Minibinder design against Clostridium cobalt chelatase

The target is cobalt chelatase from Clostridium.

Target sequence: MSKAIIVVSFGTANLEGLEVLEAFEEEIRESVNGKYHVCKAFTSSVLSNILFNKYGKIVPRLEEVLFNLSNDRYKEVYIQPLHVIEGSEYSNIEKTIKEYDYSFSKITLGNVLMSNKDGNLKESCNLIVNTMEDNLMKTDNIVLVGHGSKTINTDAYNILKGVFIEHGYKNVYIGTLEGEIRREDVITELLKDNIKNITLAPVLMLPGNHIKKDIFGECNSWKASIKEHNINVTSSKKALLEYKEIREYYINNIK

Starting binder: VKPDLELDEVVEEIAEAFGLDPKQAKPLRRIVRRDFDAVDNGETPDQPLQRAYYVFSFRPEWRRR

Every structure described here, and every gain, loss or lack of change in binding, is a computational estimate rather than a measurement.

Trial 1 makes the binder mutation L28→M in helix 2, and predicted binding is essentially unchanged. Neither version docks in a reliable orientation, so there are no contacts to compare. The starting design remains the reference, the best design so far and the basis for the next trial.

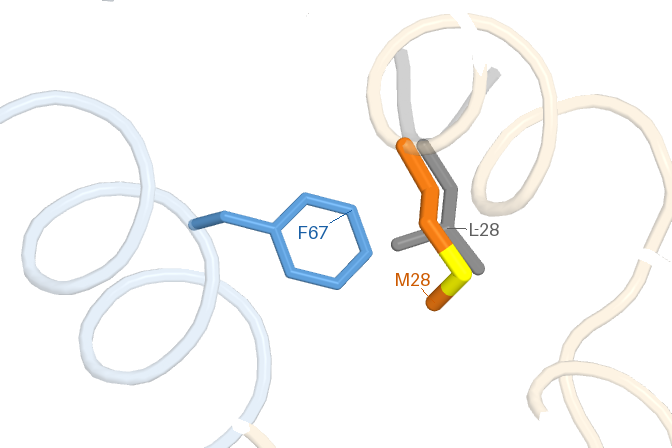
L28→M near target F67, with the old side chain in gray, the new one in orange and the target in blue. Throughout, dashed lines are the polar contacts of just the one model drawn; the description keeps to bonds found in a majority of the models.

Trial 2 combines L49→R and S57→V in helix 3 and is predicted to improve binding. The binder now settles on the target, although neither new side chain touches it consistently. The benefit may be indirect, perhaps through the binder's fold, and cannot be assigned to either mutation. Both enter the reference.

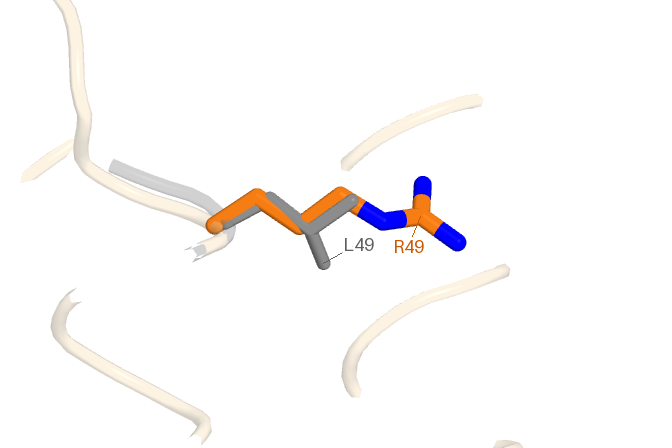
L49→R, with no target residue near enough to be shown.

In trial 3, R51→A in helix 3 is strongly disfavored by the calculation. The arginine hydrogen-bonds to target S48, lies against F52 and forms a salt bridge with E64, despite the nearby positive charge of target R61. Alanine has neither the reach nor the charge for these interactions, which probably explains why the variant loses its defined binding mode.

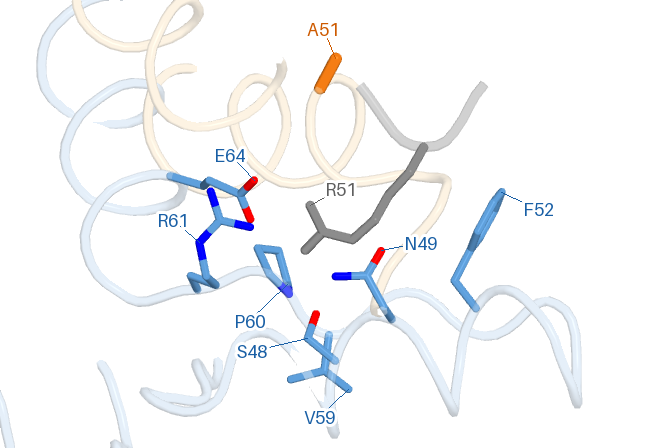
R51→A overlaid on the earlier pose, among target residues including S48, F52, R61 and E64.

Trial 4 pairs F56→W in helix 3 with E61→D in helix 4, and predicted affinity decreases. Binder F56 rests against target E64 and F67, while binder E61 touches target I58 and lies near the like-charged E22. The variant cannot be placed reliably. A bulkier ring or a shorter acid might spoil the fit, but their effects are not separated, and neither is kept.

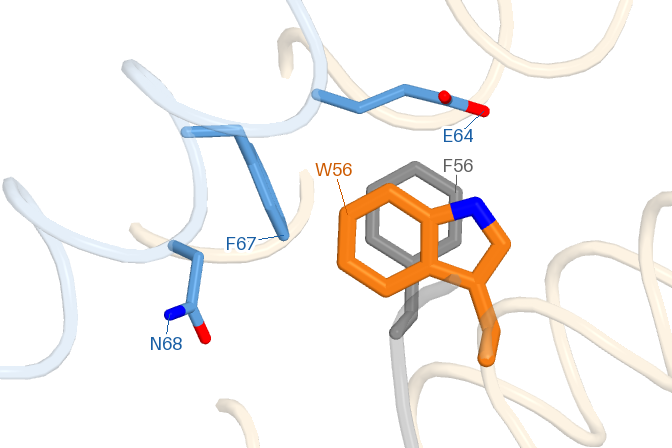
F56→W beside target E64, F67 and N68.

The loop mutation E43→S, in trial 5, is computed to be favorable. Glutamate has no lasting target contact, whereas serine sits against target V46 and makes a backbone hydrogen bond with N49. Binder P45 also gains contact with target F52, and binder D46 a backbone hydrogen bond with target N53, while binder D35 loses its hydrogen bond to target N49. A small, neutral residue seems to let the loop settle more closely. This becomes the reference.

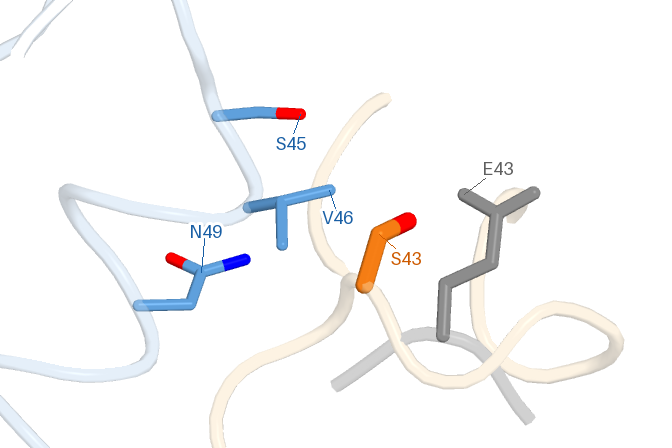
E43→S with target S45, V46 and N49.

Trial 6 introduces L20→P in a loop and V55→S in helix 3, and predicted affinity decreases sharply. In the reference, the leucine contacts target F67, and the valine lies against target E64 with a backbone hydrogen bond to N68. The variant finds no dependable placement. Proline may distort the loop, or serine may supply too little nonpolar surface.

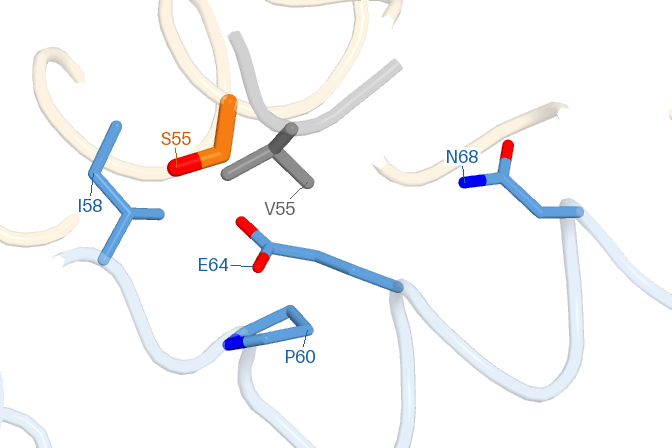
V55→S with target I58, P60, E64 and N68.

Trial 7, V55→R with R64→N in helix 4, is predicted to impair binding severely. Binder R64 forms a salt bridge with target E26, though it also approaches the positive R29. Losing that bridge, or crowding the valine's site with a long arginine, could explain why docking becomes uncertain. The reference stands.

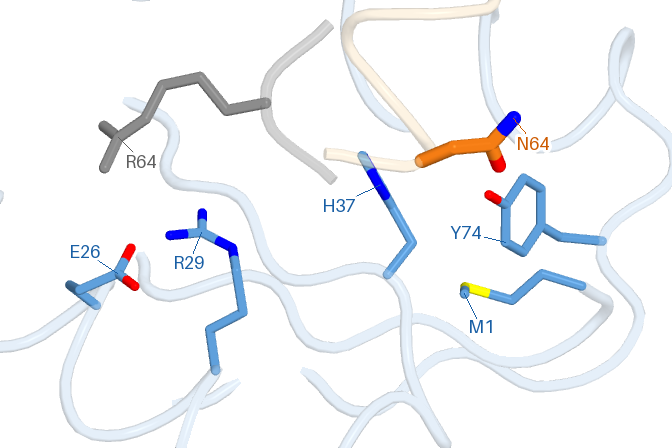
R64→N overlaid on the earlier pose, near target residues including E26, R29 and H37.

In trial 8, L20→M together with Q24→I in helix 2 is computed to be unfavorable. Methionine preserves the contact with target F67, which the glutamine only grazes and isoleucine does not steadily reach. Farther away, binder S43 loses its backbone hydrogen bond to target N49, and binder P45 leaves target N49 and F52. New hydrogen bonds from binder D35 and Q47 to target N49 and N53, respectively, apparently do not compensate.

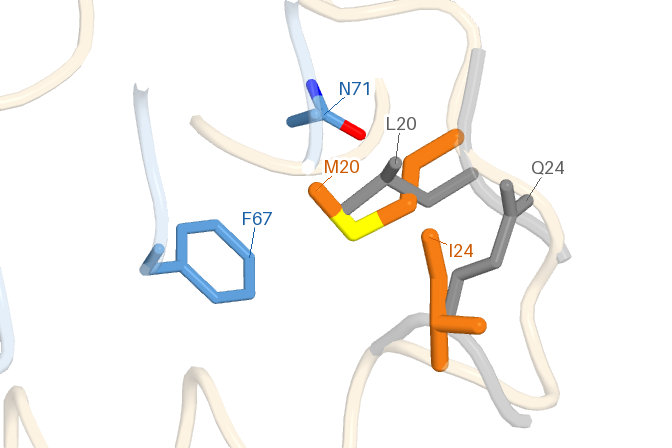
L20→M and Q24→I near target F67 and N71.

Trial 9 makes R51→K and, at the binder's C-terminus, R65→L, a pair that the calculation strongly disfavors. Binder R51 engages target S48, N49, F52 and E64, and binder R65 leans on target R29. The variant has no well-defined position. Lysine keeps the charge but lacks arginine's broad hydrogen-bonding group, a plausible cause given trial 3, although the terminal mutation may contribute.

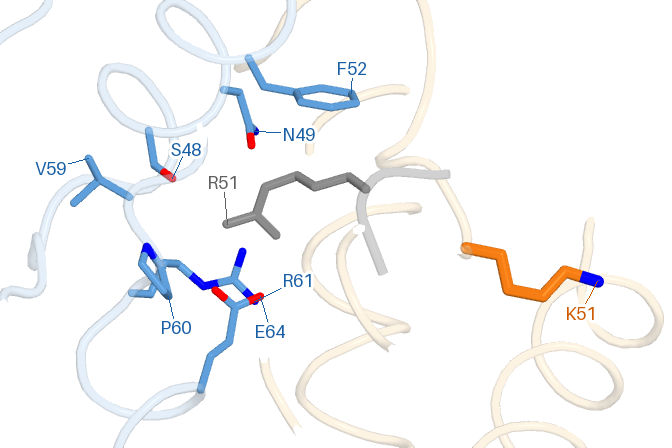
R51→K overlaid on the earlier pose, among target residues including S48, N49, F52 and E64.

With the loop mutation T44→K in trial 10, predicted affinity decreases. Threonine only brushes target N49 and N53, and lysine makes no persistent contact. As in trial 8, binder Q47 gains target N53, while the backbone hydrogen bond of binder S43 and the packing of P45 are lost. The cost may therefore come from a shift of the surrounding loop.

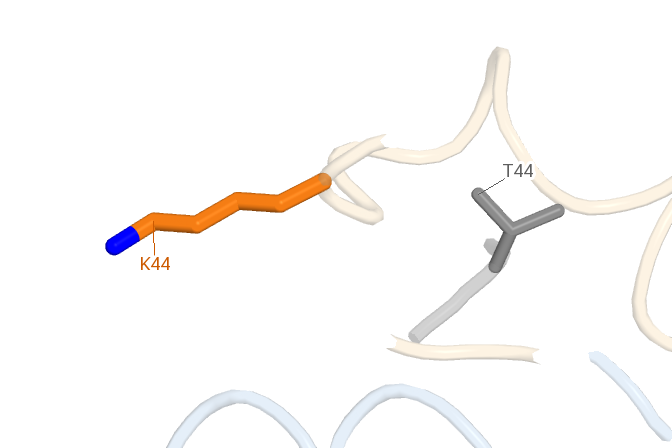
T44→K with the old binder overlaid on the new pose and no target residue close enough to show.

Trial 11 joins L28→R to the loop mutation R59→L and is computed to be highly unfavorable. The original leucine sits against target F67, and the original arginine contacts target N68 and forms a salt bridge with D72. Placing a charge at a hydrophobic contact and removing one from an ion pair could each account for the loss of reliable docking.

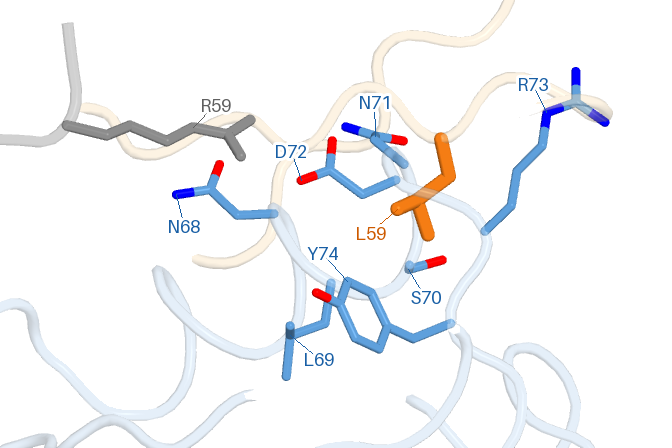
R59→L overlaid on the earlier pose, near target residues including N68 and D72.

Trial 12, A38→V in a loop, is predicted to impair binding. Valine reaches target V46, where alanine has no regular partner, and binder R30 gains a salt bridge with target E63. These added contacts do not explain the result, and alanine stays.

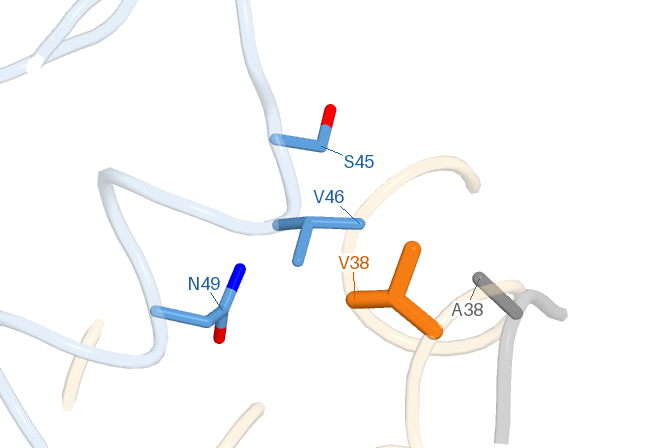
A38→V with target S45, V46 and N49.

F56→Q, in trial 13, brings a large decrease in predicted affinity. The phenylalanine's contacts with target E64 and F67 give way to an uncertain binding mode. As the mutation is made alone, it suggests that a flexible polar amide cannot substitute for the ring at this site.

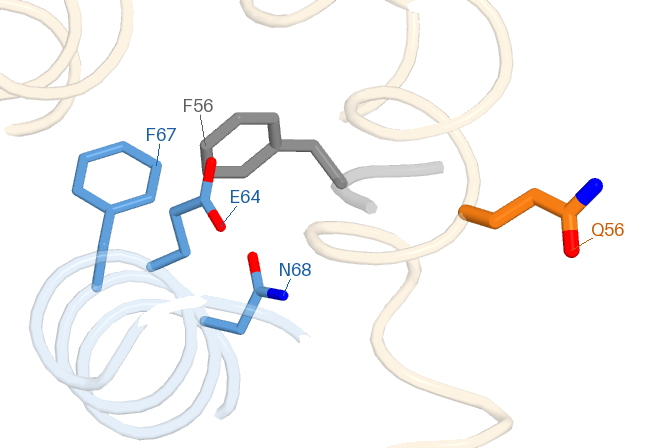
F56→Q overlaid on the earlier pose, beside target E64, F67 and N68.

Trial 14 combines L20→I with F56→K and is strongly disfavored by the calculation. Both original residues touch target F67, and the variant no longer docks convincingly. Trial 13 suggests that losing the ring could be enough, though the branching of isoleucine may also matter. The reference is still the design from trial 5.

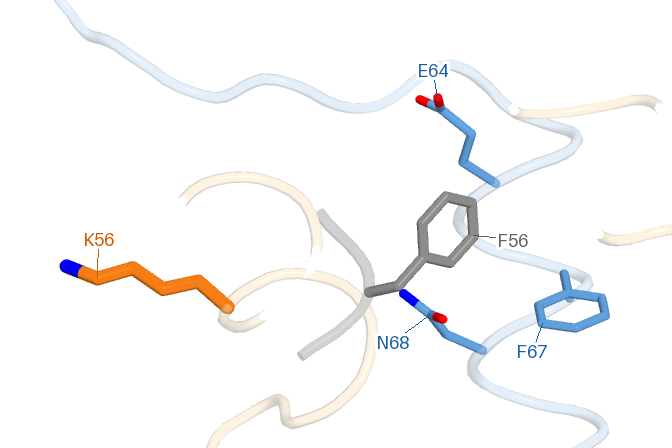
F56→K overlaid on the earlier pose, beside target E64, F67 and N68.

In trial 15, P27→V in helix 2 is favored by the calculation. Both residues contact target F67, but valine restores a backbone amide hydrogen and may suit the helix or the ring better. Elsewhere, binder W62 gains contact with target C39, and binder R64 is no longer close to the like-charged target R29. The mutation is carried forward.

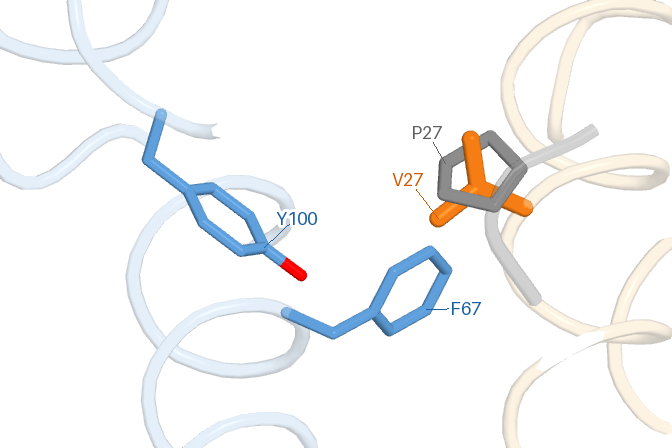
P27→V with target F67 and Y100.

Trial 16 makes F18→R in helix 1 along with L20→F, and predicted affinity increases. Binder position 18 trades contact with target N71 for a salt bridge with D72, while the new phenylalanine spans target F67 and N71, where leucine reached only F67. Binder Q24 and R51 gain hydrogen bonds to target N71 and N49, respectively. Binder I31 and P45 lose contact with target E64 and F52, respectively, and binder T44 loses a backbone hydrogen bond to target N53. The mutations may complement each other, but neither is tested alone. Both are kept.

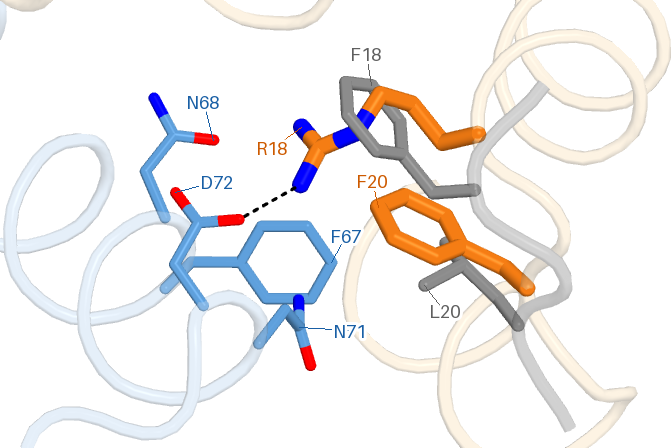
F18→R and L20→F with target F67, N68, N71 and D72.

The best design overall carries F18→R, L20→F, P27→V, E43→S, L49→R and S57→V. It is predicted to bind far better than the start, with a confidently modelled interface.

Final binder: VKPDLELDEVVEEIAEARGFDPKQAKVLRRIVRRDFDAVDNGSTPDQPRQRAYYVFVFRPEWRRR

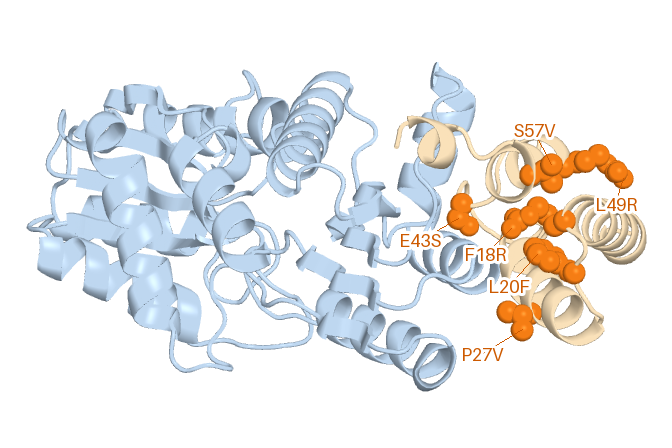
The final complex, with the target in pale blue, the binder in pale orange and side chains that differ from the start as orange spheres.

The predictions favor a hydrophobic cluster around target F67, supplied by binder F20, V27, L28, I31 and F56, with the compact V55 against target E64. They also favor arginine at binder position 51, linking target S48, N49, F52 and E64. Single mutations give the clearest support for keeping binder R51 and F56, for valine over proline at 27, and for a small, neutral serine at 43, in the loop that meets target V46, N49 and N53.

Complementary charges surround this core. Binder R18 and R59 pair with target D72, and binder R30, R34, D35, E61 and R64 pair with target E99, E63, R61, K40 and E25, respectively, although no trial isolates these bridges.

The calculations argue against truncating binder R51, putting polar side chains at 56, or introducing valine at 38 or lysine at 44. Polar residues at binder positions 28 and 55, and even the conservative R51→K and F56→W, also warrant caution, though each is tested only alongside another mutation. An added contact does not by itself ensure better predicted binding.